# Reshaping a nanobody against the MazF protein of Methanosarcinaceae

The surface that our nanobody covered was a stretch of beta strands, carrying both hydrophobic and positively charged side chains, with a loop alongside. It belonged to a protein from Methanosarcinaceae annotated as a transcriptional modulator of MazE/toxin, MazF. Every structure and binding effect described here came from a model, and none should be taken as an experimental result.

The target sequence: MVHKGNIVIIPFPFTDNNNTKLRPAIAVSDQMRQDVILCQVTFRKPADNCAVWFSDSDLSEGALRQGSWIRVNKIFTMDSSNILKIIGTVHIKKQKEIQDKLLKLFL

The starting nanobody: QVQLVESGGGLVQAGGSLRLSCAASGSISSIPFMGWYRQAPGKERELVAAIDSDQTTRYYADSVKGRFTISRDNAKNTVYLQMNSLKPEDTAVYYCAAEEYPPFGDYWGQGTQVTVSS

Numbering runs sequentially along each chain, without an antibody numbering scheme. At the start, the binder's F33, in CDR1, lay against target L22, L84 and K85. Its framework residue L47 paired backbone to backbone with target T20. In CDR2, D52 formed a salt bridge with target K85, while CDR3 reached toward the target loop containing L64, R65 and Q66. A script chose the substitutions, making each variant from the best design so far.

## F to Y at position 33 and P to E at position 102

Our first variant, altering CDR1 and CDR3 together, was predicted to be very harmful. Binder F33 had rested on target L22, L84 and K85, and P102 on target F43. Afterward, the model could not place the nanobody reliably. An added hydroxyl beside leucines or a charge beside an aromatic ring could each have been costly, and we kept neither.

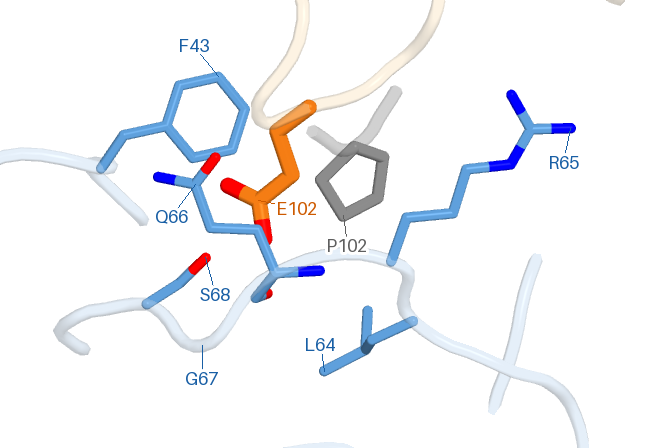
P to E at position 102, overlaid on the earlier pose near target F43, R65 and Q66, with the old side chain gray, the new one orange and target residues blue. Dashes in these pictures mark polar contacts in a single prediction; the text follows the consensus of the predictions, so the two can differ.

## F to V at position 33 and P to T at position 103

The calculation favored this pair, which became the best design so far. In CDR1, V33 retained target L22 and L84 and exchanged K85 for I9, giving it wholly aliphatic partners. In CDR3, T103 gave up the proline's contact with target Q66, which binder P102 took over. Binder P32 also reached target I9 and D54 formed a salt bridge with target K85, although E44 left target N19. A smaller residue at 33 may have let the surfaces settle together, but its contribution was not isolated.

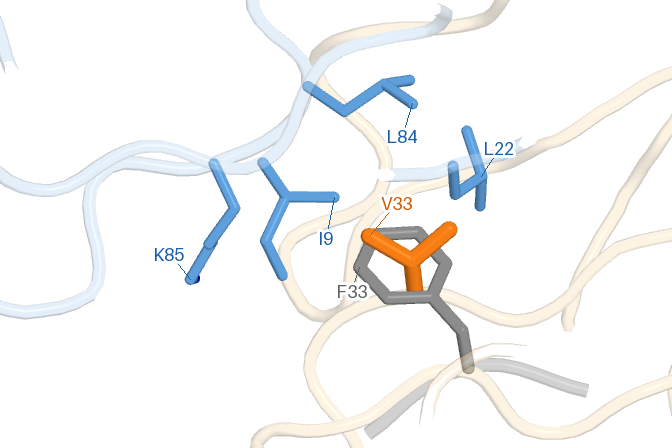
F to V at position 33, with target I9, L22, L84 and K85.

## Y to G at position 101

Removing this CDR3 side chain was predicted to be harmful. The tyrosine had touched target P24, F43, L64 and I87, with hydrogen bonds to S68 and, through backbone, R65. Glycine only grazed I87. New contacts elsewhere, including binder A50 with target L22 and binder Y107 with target R65, apparently could not replace the ring in this setting. The tyrosine stayed.

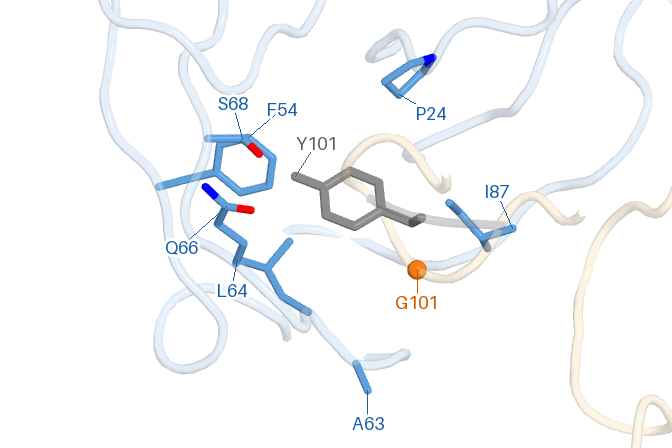
Y to G at position 101, with target P24, L64, S68 and I87.

## D to P at position 52 and Y to R at position 59

These CDR2 substitutions were strongly disfavored by the calculation and were dropped. Binder D52 had by then only skimmed target L84 and K85, whereas Y59 lay against target P11 and L84. The variant had no dependable docked structure. Proline may have strained the loop, or arginine may have been a poor replacement for a ring on nonpolar ground.

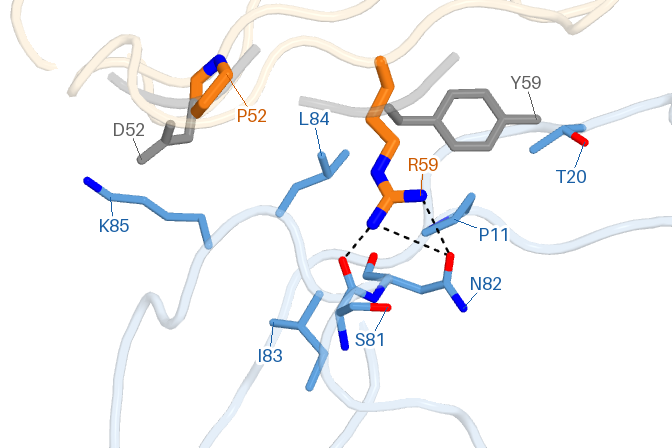
Y to R at position 59 and D to P at position 52, with target P11, T20, L84 and K85.

## D to E at position 106

Lengthening this CDR3 acid was predicted to be helpful, and we carried it forward. Neither aspartate nor glutamate held a persistent contact with the target. Binder Y59 newly touched target T20, but the contacts offered no clear explanation for the gain.

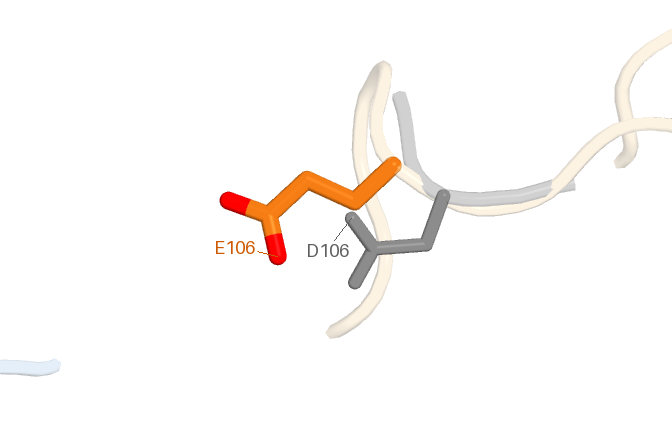
D to E at position 106, with no target residue near enough to draw.

## D to W at position 52 and E to V at position 99

The calculation weighed heavily against this pair, so we left it behind. The CDR2 tryptophan reached target I9, L84 and K85, where aspartate had made little contact, while the CDR3 valine lost the glutamate's contact with target L22. The nanobody shifted: its Y101 gained target I9, but P32 and V33 both lost it, and P32 also left target I87. The bulky ring may have displaced CDR1, although the valine could share the blame.

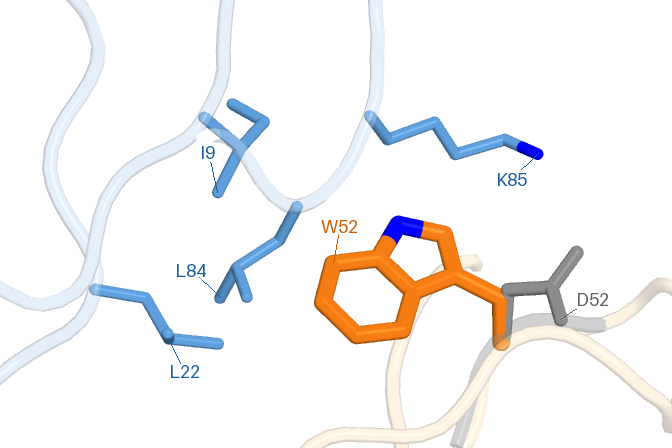
D to W at position 52, with the old binder overlaid on the new pose beside target I9, L22, L84 and K85.

## P to K at position 102 and F to E at position 104

Putting these charges into CDR3 was predicted to be harmful. Binder P102 had contacted target F43 and Q66, but lysine merely brushed Q66. Binder F104 had covered target I9, L22, P24 and F43, and glutamate found no lasting partner. Uncovering that hydrophobic patch was a plausible cost, and both original residues remained.

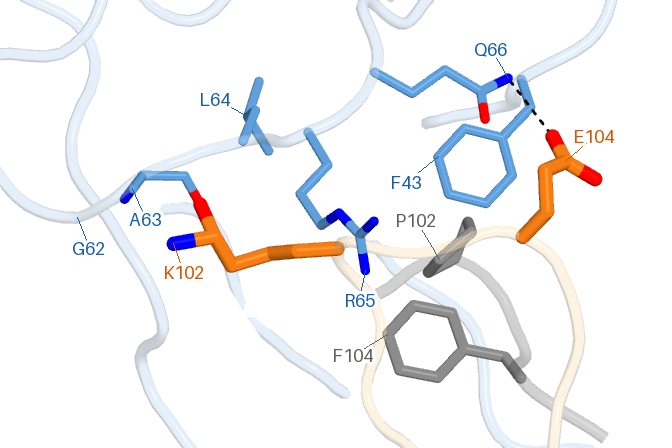
F to E at position 104 and P to K at position 102, with the old binder overlaid on the new pose near target F43, L64, R65 and Q66.

## D to Y at position 54 and Y to V at position 101

This variant was disfavored by a wide margin in the calculation and was discarded. In CDR2, Y54 still touched target K85 but could not supply the aspartate's salt bridge. In CDR3, V101 kept target L64 and I87 while losing P24, F43 and the hydrogen bond to S68. Binder Y37 and L47 gained contact with target K21, and Y37 bonded to the backbone of target L22, evidently without making up the loss.

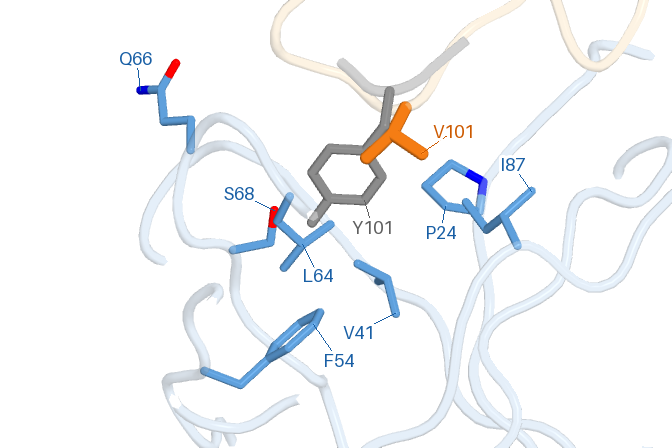
Y to V at position 101, with target P24, L64, S68 and I87.

## Q to G at position 55

The prediction for this CDR2 substitution was that it would be harmful, so glutamine stayed. Neither residue engaged the target consistently. However, neighboring D54 lost its salt bridge to target K85, while binder E44 gained a hydrogen bond to target N17. Glycine may have loosened the turn that presented the aspartate.

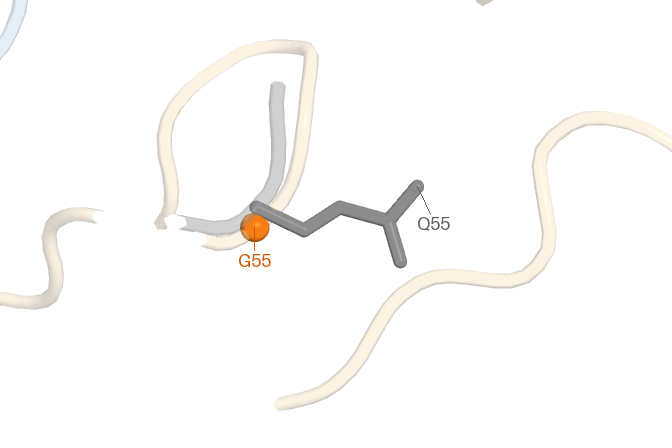
Q to G at position 55, with no target residue within drawing range.

## T to K at position 57

A lysine at this CDR2 position was favored by the calculation and joined the best design so far. Threonine had rested against target L84. Lysine preserved that contact and added a hydrogen bond to the backbone of target I83. Its long hydrocarbon stem probably suited the leucine while letting the amino group reach a carbonyl.

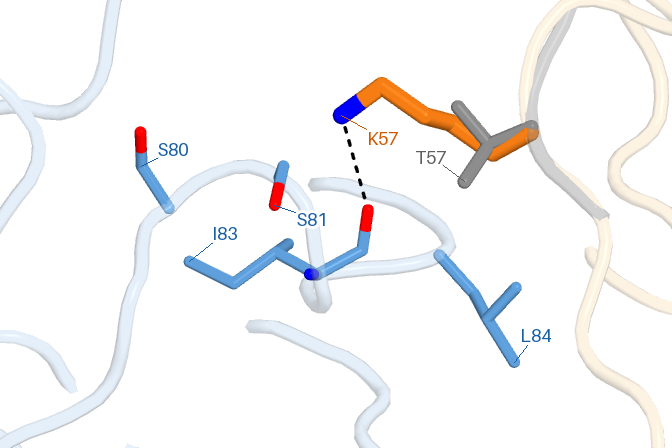
T to K at position 57, with target S80, S81, I83 and L84.

## V to P at position 33 and F to R at position 104

Together, these CDR1 and CDR3 substitutions were predicted to be severely harmful. Binder V33 and F104 had both contacted target I9 and L22, with V33 extending to L84 and F104 to P24 and F43. No reliable complex emerged, and we kept neither change. Proline could have distorted the backbone, and arginine would have brought charge onto a hydrophobic patch.

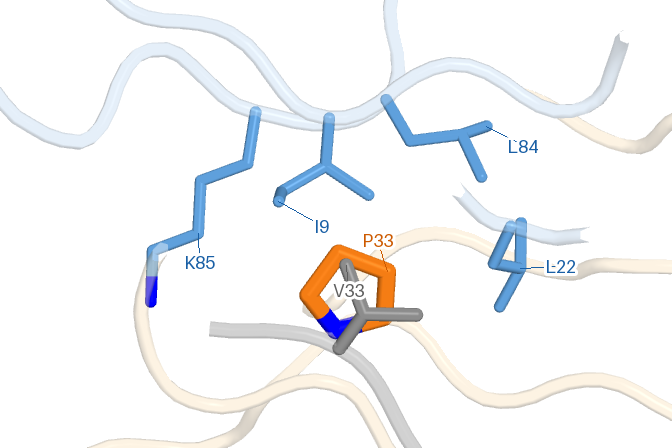
V to P at position 33, with target I9, L22, L84 and K85.

## E to F at position 99 and F to L at position 104

The calculation favored these CDR3 substitutions, and both were carried forward. Binder E99 had touched only target L22, whereas F99 spread across I9, L22, R23 and P24. Binder L104 settled on target P24 and L64, giving up the old ring's I9, L22 and F43. In effect, the aromatic cover moved from position 104 to 99, and replacing an acid on this nonpolar surface plausibly helped.

Binder L47 also gained target P11 and K21, and E100 formed a salt bridge with target R65. Meanwhile, binder Y101 lost target P24, L64 and its hydrogen bond to S68.

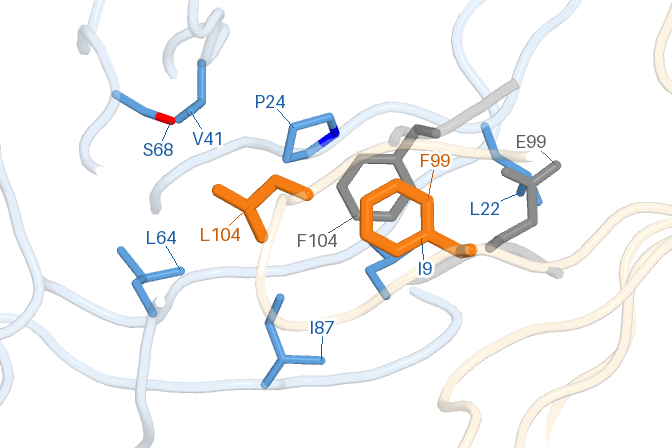
F to L at position 104 and E to F at position 99, with the old binder overlaid on the new pose beside target I9, L22, P24 and L64.

## V to Q at position 33 and Y to K at position 101

This pair was predicted to be highly harmful and was set aside. In CDR1, V33 had sat among target I9, L22 and L84. In CDR3, Y101 had come to lie along target G62, A63 and I87, with hydrogen bonds to the backbones of A63 and I87. The variant's placement was too uncertain to interpret, though a polar amide would be expected to suit the valine's surroundings poorly.

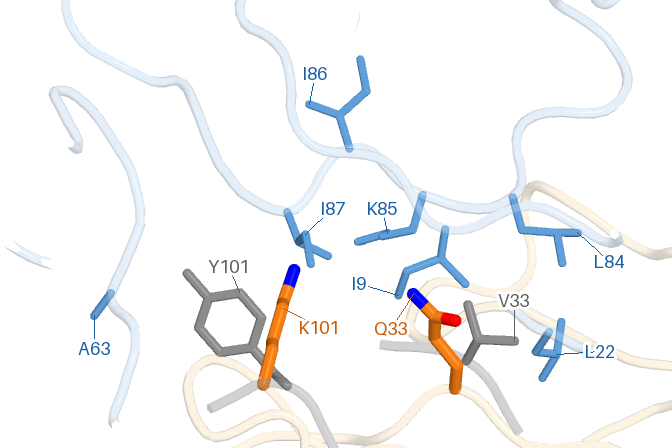
V to Q at position 33 and Y to K at position 101, overlaid on the earlier pose near target I9, L22, A63, L84 and I87.

## V to Y at position 33 and R to L at position 58

The calculation strongly disfavored this variant, which we also dropped. Binder R58, in CDR2, had only marginal contact with target L84, while V33 was nestled against target I9, L22 and L84. As with the earlier tyrosine at 33, no trustworthy binding orientation was found. The repetition suggested that a large, polar-tipped ring fitted badly there, though it was never tested alone.

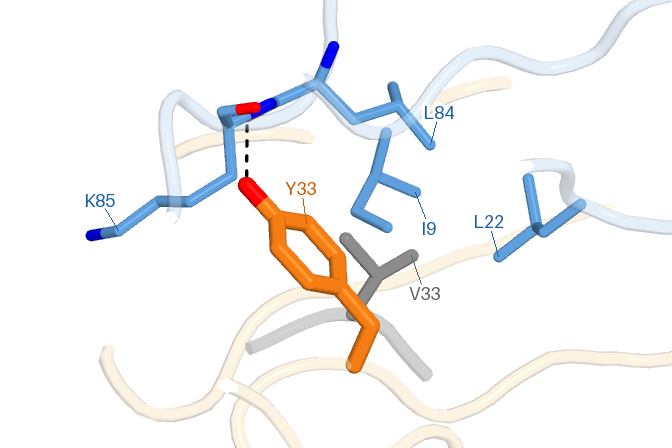
V to Y at position 33, with target I9, L22, L84 and K85.

## Y to G at position 101

On this background, the substitution was predicted to be helpful, and glycine was retained. The tyrosine's packing and hydrogen bonds around target A63 and I87 gave way to faint contacts with A63, L64 and I87, and binder E106 lost a contact it had acquired with target L22. Those losses did not explain the gain.

Why had the same substitution been disfavored earlier? The tyrosine had then covered target P24 and L64, a job since taken over by binder F99 and L104. With the ring displaced, glycine may have allowed CDR3 a more comfortable shape.

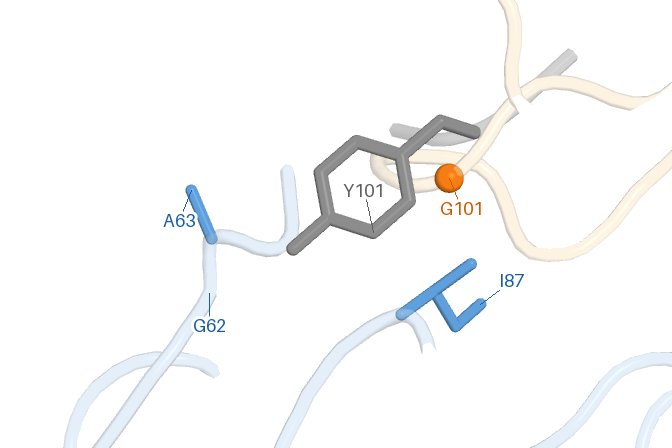
Y to G at position 101, with target G62, A63 and I87.

## P to A at position 32

This CDR1 substitution was predicted to be harmless but no real help, so proline stayed. Proline had lain against target I9, K85 and I87, which alanine barely reached. That packing apparently contributed little.

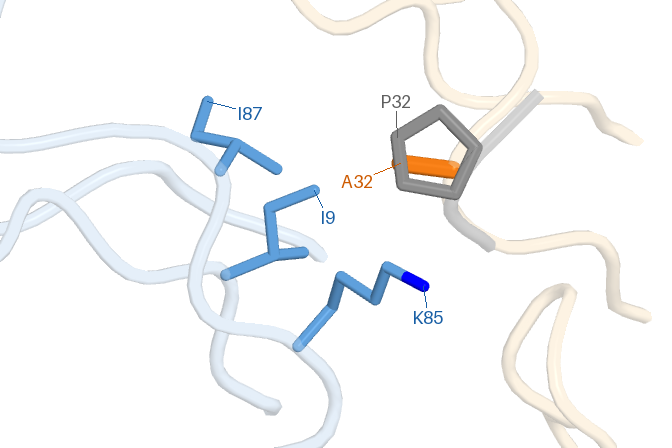
P to A at position 32, with target I9, K85 and I87.

## The design and its target

The best design overall carried V33, K57, F99, G101, T103, L104 and E106. The calculation favored it far above the start and modelled its interface confidently.

Its sequence: QVQLVESGGGLVQAGGSLRLSCAASGSISSIPVMGWYRQAPGKERELVAAIDSDQTKRYYADSVKGRFTISRDNAKNTVYLQMNSLKPEDTAVYYCAAFEGPTLGEYWGQGTQVTVSS

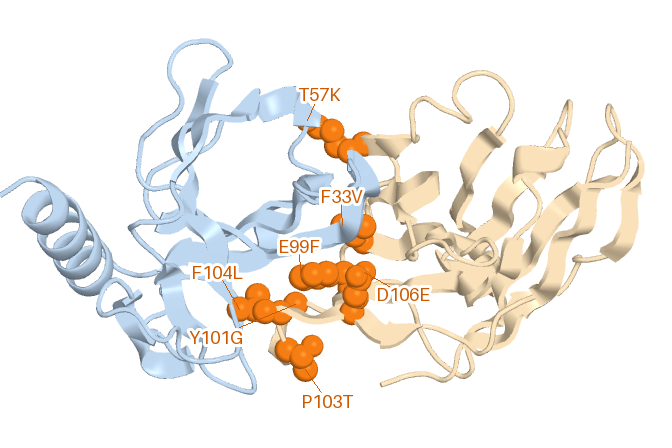
The whole final complex, with the target pale blue, the binder pale orange and side chains that differ from the start as orange spheres.

What did this target want? The predictions favored hydrophobic cover over target I9, L22, P24, L64 and L84, supplied by a compact valine at binder position 33, an aromatic ring at 99 and a leucine at 104. Around that center, binder D54 offered an acid and S53 a hydrogen bond to target K85. Binder Y59 lay on target P11 and T20, and the long K57 on target L84, although its bond to I83 did not persist. Hydrogen bonds involving backbone joined binder L47 and Y37 to target T20 and L22, and binder P102 and T103 to target R65 and Q66.

The predictions disfavored variants with tyrosine, glutamine or proline at 33, charge at 104, or tryptophan or proline at 52, although all came with a second substitution. They also argued against glycine at 55 and against losing the salt bridge to target K85. At binder position 101, they favored glycine only after other side chains had taken over the target surface that the tyrosine once covered.